User: The target is UPF0301 protein FTT_0985 from Francisellaceae.

Target sequence: MYQNHKSEILLATPLIKDDIVFTKSVVYLCQNDRHGAMGLIINKPLADTLKDVFEELHIPHTNTFKEILEYPLYMGGPISPHKIMILHTTNGRNYTSTIKLDEGLAITASIDILEDIANNILPEYFLPVVGYSCWTANQLTDEIKSNDWIVTNKLNKKILFNHENKVKWQNHLEHAGYTLQSLDTLFNRNTGNC

Starting minibinder: SEAEELERRLNALRERAETDPEAAEELLELSYEILSIGGSSDAIDELFSPLYARFVAMGPERSPLARKILRLFLRILRDS

The predicted pose of the binder on its target:
Amino acid sequence: MYQNHKSEILLATPLIKDDIVFTKSVVYLCQNDRHGAMGLIINKPLADTLKDVFEELHIPHTNTFKEILEYPLYMGGPISPHKIMILHTTNGRNYTSTIKLDEGLAITASIDILEDIANNILPEYFLPVVGYSCWTANQLTDEIKSNDWIVTNKLNKKILFNHENKVKWQNHLEHAGYTLQSLDTLFNRNTGNC
Amino acid sequence: SEAEELERRLNALRERAETDPEAAEELLELSYEILSIGGSSDAIDELFSPLYARFVAMGPERSPLARKILRLFLRILRDS
């Protein structure tokens, strides 16, 4: 049965620990309808930075702020990793390829936003991601019913765009009202015969 | 033909590349060769997408290969 989780956060539980892509992931659901869902992992930085992107795409960056050049890319998911997308707050600028989301957020997948960022024309908050994640409608519903994911509301932009990635999963858990001990107790009781 | 030989070499390397770093390096070199003669970038994207996701998830041991694959993807984006 379809349930709409658009703009919510999925928090991976210990039941998906064997999935090396999604273990301890925090996923922002960009789209969710009767045909499926699309999400971005937001807590898994890559070694590659925006400087690497600007160099390879031949985008001039002589005056780009150092903190922008050192900004890591994030692994958004295993699908279409050749697509670089910027999850960002809206700023009144029109970009070639933008999907508007709830609460003043957007995804832009065109090079023009990268040119703006290289010129220090920045959204208030943004996260560069490579690739994305998909579920069929039944798949997401079944995974939530199986406790693979804790679903929580999008909480605030500073947490969503926070770069302290080692603790981002735990921080979203705590904001949703869970502790590591309560989560461990809940799922260990249910898995005693695994 | 030259295209048929390149495709045969691609198929031989793809199964090894998940576990053999030298095969992954050869696959990258072959992919740049295919692009240089006008070969399909879509086929190369499909080939490397699962390898990239796997190598990123495996962490530092595969990080150099993952970075090389991202460079290939960015090259395809730049040239499109």

Model: All structures and effects on binding described here are computed, not measured.

User: What happens with A57L and F73H together in the binder?

Model: This variant is predicted to bind far worse. In the parent, Ala57 on helix 3 rests against the target's Ile20 and Val21, while Phe73 on helix 4 lies against the target's Pro81 and His82. The variant cannot be placed reliably on the target. Leucine may crowd a tight spot, and histidine offers a smaller, more polar ring, but their effects cannot be separated.

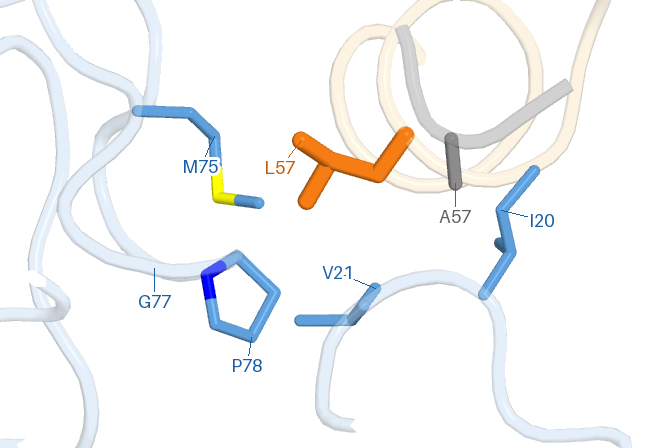
The A57L site, with the old side chain gray, the new one orange, and target residues including Ile20 and Val21 blue. The close-ups each come from a single predicted structure, whose polar contacts are dashed; a bond that most other predictions lack is treated as absent in the text.

User: How about D45N with F73L?

Model: The calculation disfavors the pair. The binder's Asp45, on helix 3, touches the target's His82, as does Phe73, which also covers the target's Pro81. Neither Asn45 nor Leu73 keeps a consistent contact. Losing hold of this target loop plausibly explains the result, though either mutation could be responsible.

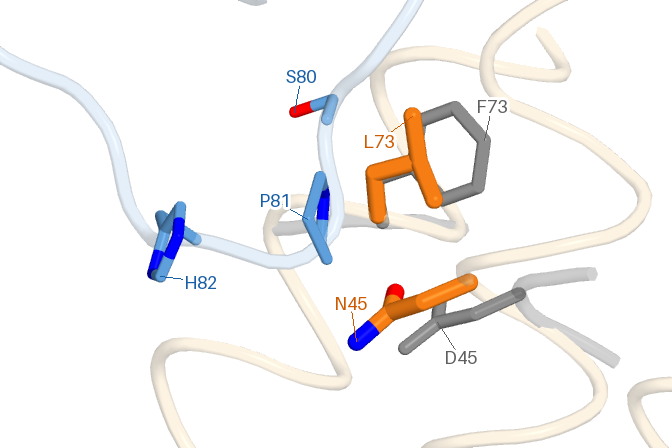
D45N and F73L, shown with the target's Ser80, Pro81 and His82.

User: What does R78T do?

Model: It is expected to reduce affinity sharply. Arg78, on binder helix 4, forms a salt bridge with the target's Glu56, hydrogen bonds to that residue's backbone and to His58, and leans on Leu57 and His58. With threonine, no dependable binding arrangement emerges. The cause need not be the lost contacts alone: threonine branches at its beta carbon and suits helices poorly, so the replacement itself may matter.

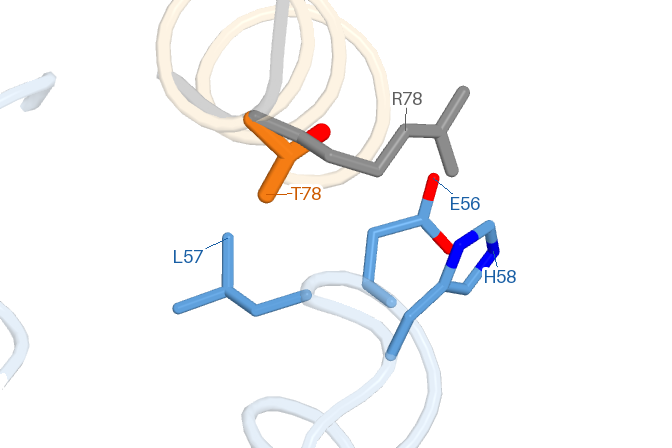
The R78T variant laid onto the parent's pose, beside the target's Glu56, Leu57 and His58.

User: And A57I on its own?

Model: A57I is computed to be strongly unfavorable. Alanine's methyl group meets the target's Ile20 and Val21, whereas the isoleucine variant has no well-defined placement. Those target residues are hydrophobic, but there is probably little room beside them. That reading also fits the earlier variant containing Leu57.

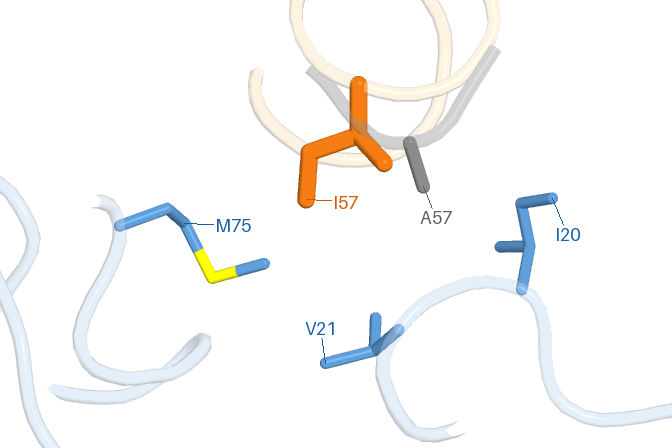
A57I, with the target's Ile20, Val21 and Met75.

User: How does R75K compare with the parent?

Model: It is predicted to bind about equally well. Arg75, on binder helix 4, only grazes the target's Glu56, and lysine does the same. The swap keeps the positive charge at a marginal contact, which probably explains its neutrality. The parent keeps arginine.

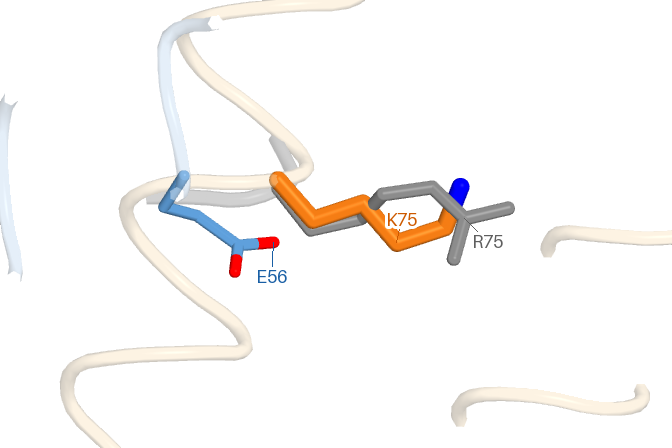
R75K next to the target's Glu56.

User: What is the effect of L74Y?

Model: The calculation heavily disfavors it. Leu74 on binder helix 4 nestles among the target's Val53, Glu56 and Ile84, and with tyrosine the complex becomes uncertain. A site that accommodates leucine may lack space for a long, rigid ring, or a partner for its hydroxyl.

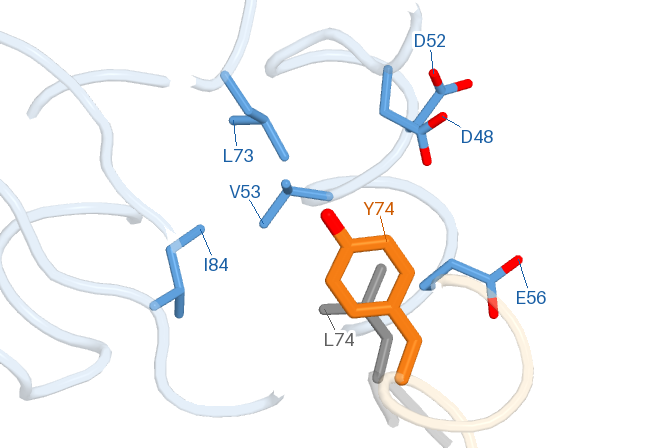
L74Y among target residues including Val53, Glu56 and Ile84.

User: What about R54L?

Model: Predicted binding is far worse. The binder's Arg54, on helix 3, merely brushes the target's Ile20, yet the leucine variant cannot be positioned with any assurance. So faint a contact does not explain a loss this large. The starting design remains the parent.

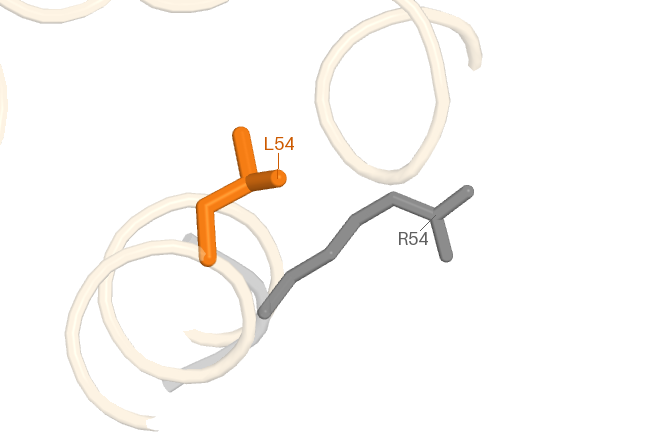
R54L on the binder, with no target residue near enough to draw.

User: How does S63E fare?

Model: S63E is expected to enhance affinity, and this variant becomes the parent. Ser63 on binder helix 4 scarcely reaches the target's Ala47, while glutamate settles against it. No salt bridge appears, so the benefit may come from the longer side chain spanning the gap to this loop.

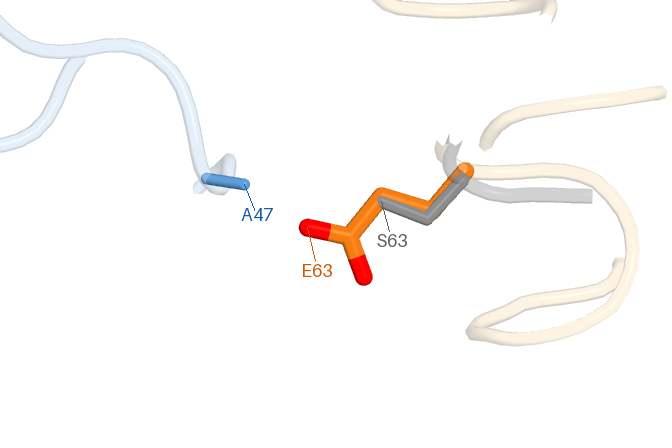
S63E beside the target's Ala47.

User: What does D45I do on that background?

Model: It is favored by the calculation and is carried forward with S63E. Both aspartate and isoleucine at binder position 45 touch the target's His82, so what changes is the character of the contact. Isoleucine probably gives the histidine ring a better nonpolar surface, without the cost of stripping water from a carboxylate. The polar Asn45 did not hold this contact, although it came with a second mutation.

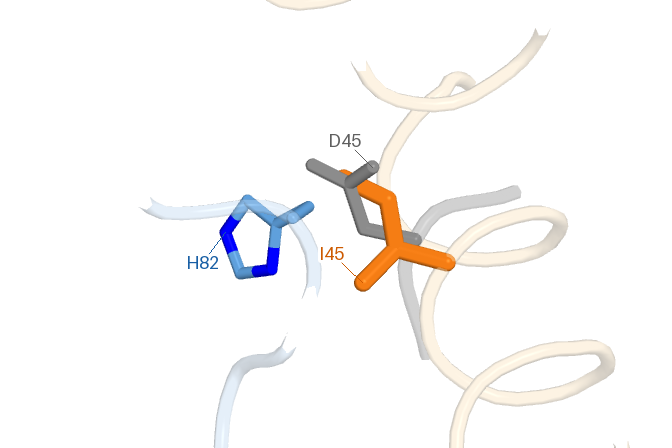
D45I with the target's His82.

User: And E33R?

Model: The mutation is computed to be neutral and is not kept. Position 33 lies on binder helix 2, where neither glutamate nor arginine makes a lasting contact with the target. That is presumably why even a charge reversal matters so little.

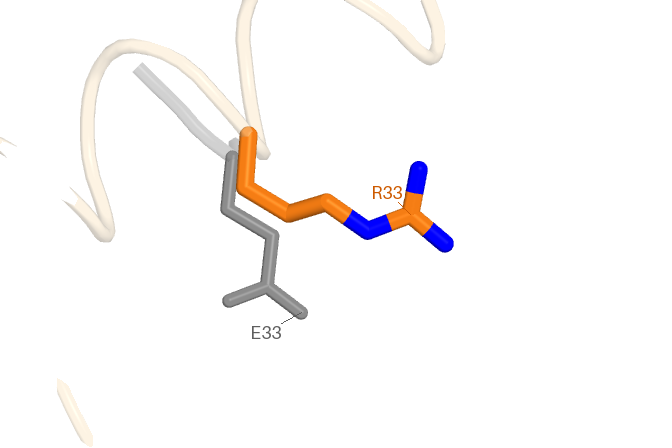
The binder's E33R site, with the target too distant to be drawn.

User: What happens with R67E?

Model: A large drop in affinity is expected. Arg67 on binder helix 4 forms salt bridges with the target's Asp48 and Asp52 and also touches Ala47. The glutamate variant yields no trustworthy complex. The likely reason is electrostatic, since a positive group between two carboxylates gives way to a third negative charge.

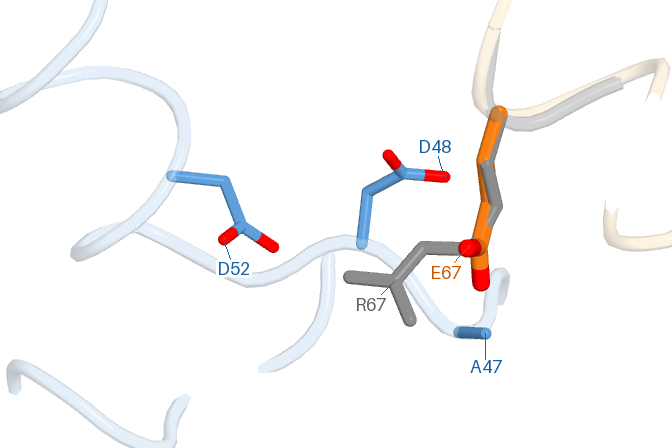
The R67E variant superimposed on the parent's pose, with the target's Ala47, Asp48 and Asp52.

User: How do S49D and F73I behave together?

Model: They are predicted to bind much worse than the parent. The binder's Ser49, on helix 3, and Phe73 both press on the target's Pro81, with Phe73 also reaching His82. After mutation, the binding geometry is unresolved. Aspartate may force a charge against the nonpolar proline, and isoleucine lacks phenylalanine's flat face, but neither can be singled out.

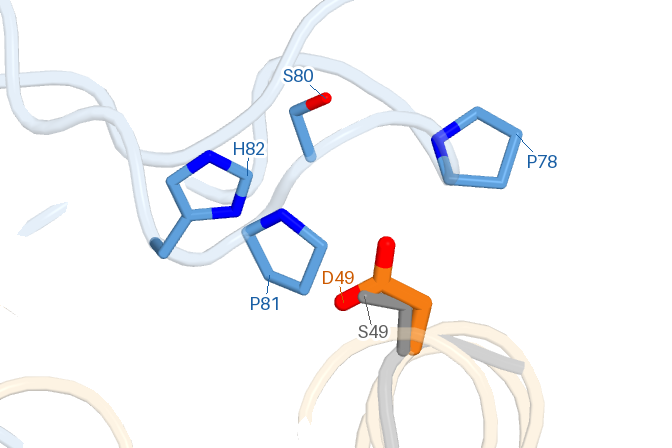
The S49D site, with the target's Pro78, Ser80, Pro81 and His82.

User: What about R71M?

Model: Expected affinity is about the same, so Arg71 stays. In the parent, this helix 4 residue makes salt bridges to the target's Asp48 and Asp52, whereas methionine only skims those residues and Glu56. The binder's Arg67 pairs with the same two aspartates and may make a second arginine dispensable. A salt bridge in a model does not by itself show that a residue is needed.

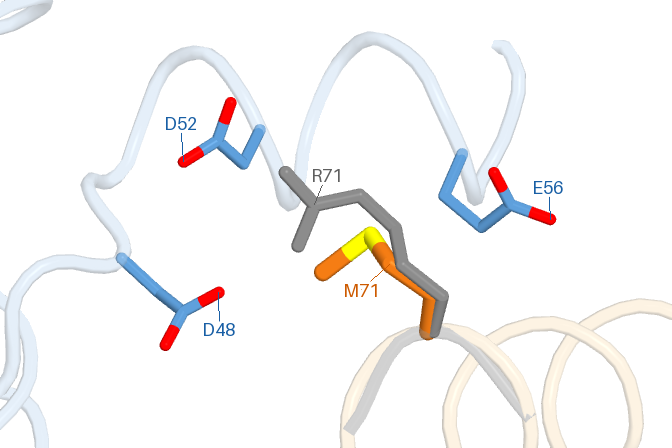
R71M near the target's Asp48, Asp52 and Glu56.

User: What comes of combining L27A and A53V?

Model: The combination is computed to be favorable, and both mutations join the parent. On binder helix 3, Ala53 touches the target's Pro78, and valine extends this to Pro81 as well. Meanwhile, the binder's Ala57 loses its contact with the target's Val21. Position 27 on binder helix 2 has no persistent target contact before or after. Fuller packing against the two prolines is the more visible explanation, but a contribution from L27A cannot be excluded.

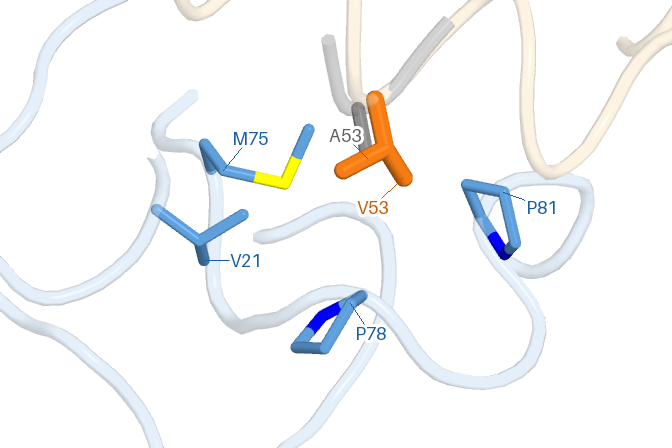
The A53V site, with the target's Val21, Met75, Pro78 and Pro81.

User: How about F73L with R78A?

Model: This variant is strongly disfavored by the calculation. The binder's Ala78 still touches the target's Leu57 but gives up arginine's salt bridge and hydrogen bonds around Glu56 and His58. Binder Leu73 remains against the target's Pro81 and His82, though without an aromatic ring. Elsewhere, the binder's Val53 loses the target's Pro81, and the binder's Arg71 gains a salt bridge to the target's Glu56. This variant alone cannot show which mutation costs more.

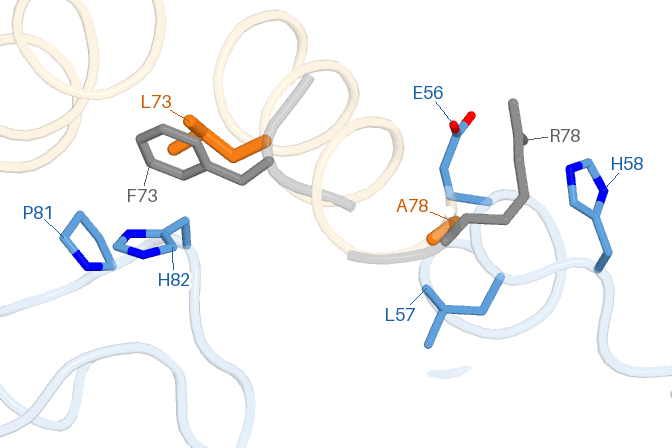
F73L and R78A, with the target's Glu56, Leu57, His58, Pro81 and His82.

User: And R78A alone?

Model: It is predicted to bind about as well as the parent, which keeps Arg78. Alanine retains only the contact with the target's Leu57, so arginine's polar network appears dispensable here. That points to F73L, alone or in combination with R78A, as the source of the previous loss. It also suggests that the R78T result reflects something about threonine, or an earlier parent less able to absorb the change.

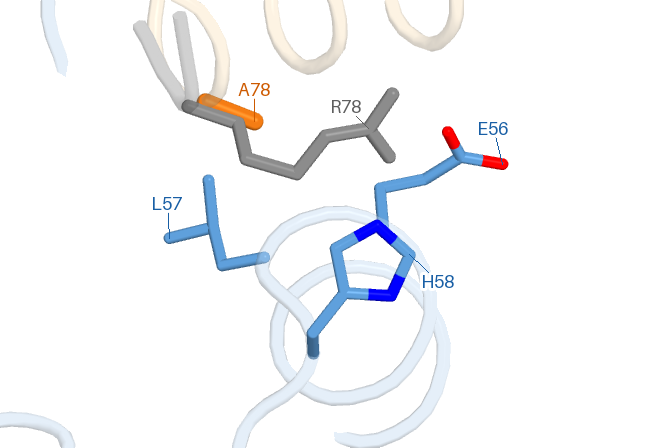
R78A alongside the target's Glu56, Leu57 and His58.

User: What do Y32K and E33R do together?

Model: The calculation shows no real preference, and neither mutation is retained. Both positions are on binder helix 2, and neither engages the target consistently before or after. Extra positive charge here seems to have little bearing on the interface.

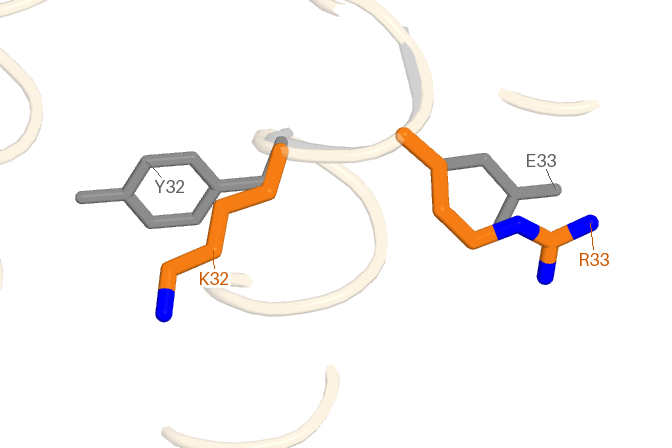
Y32K and E33R on the binder, with no target residue within drawing range.

User: What is the result of E63T?

Model: Affinity is expected to stay roughly level, so Glu63 remains. Threonine has only a glancing contact with the target's Ala47, where glutamate sits more closely, but the binder's Arg67 gains packing against the target's Asp48, which may compensate. A negative charge thus seems unnecessary at position 63. Both residues offer more carbon surface than serine, which may be what counts.

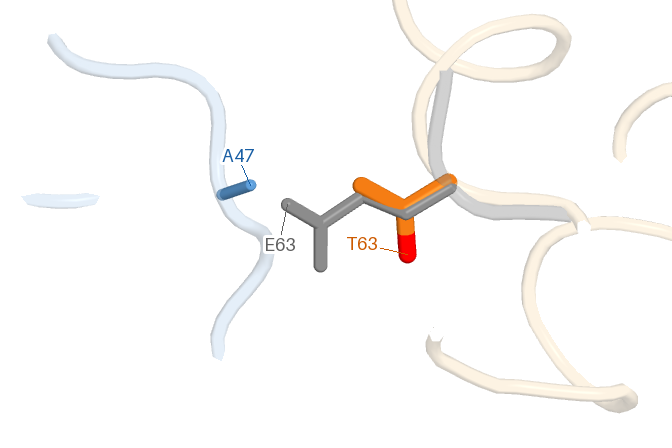
E63T next to the target's Ala47.

User: Which design is best overall, and what does this target want from a binder?

Model: The best design carries L27A, D45I, A53V and S63E. It is predicted to bind far better than the start, with a confidently modelled interface.

Final sequence: SEAEELERRLNALRERAETDPEAAEEALELSYEILSIGGSSDAIIELFSPLYVRFVAMGPEREPLARKILRLFLRILRDS

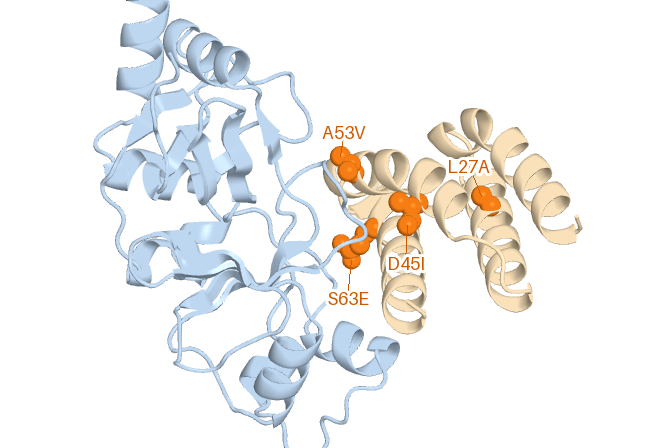
The whole final complex, with the target pale blue, the binder pale orange, and side chains that differ from the start as orange spheres.

The predictions favor an interface carried by binder helices 3 and 4, with close, mostly nonpolar packing around the target loop holding Pro78, Pro81 and His82. On the binder, that means isoleucine at 45, a small uncharged residue at 49, probably valine at 53, and phenylalanine at 73. Every variant replacing Phe73 is disfavored, although each has a second mutation. The binder's Tyr52, Val56, Leu70 and Leu77 add further packing, but no variant tests them.

Along helix 4, the calculations favor a positive residue at 67 facing the target's Asp48 and Asp52, leucine at 74 against the target's Val53 and Glu56, and glutamate or threonine at 63 near the target's Ala47. Binder position 78 accepts arginine or alanine in the final design, while positions 32, 33, 71 and 75 tolerate the substitutions tried.

The predictions argue against bulky residues at binder position 57, a negative charge at 67, tyrosine at 74 and threonine at 78. They also favor keeping Arg54 over leucine, for reasons its contacts do not reveal.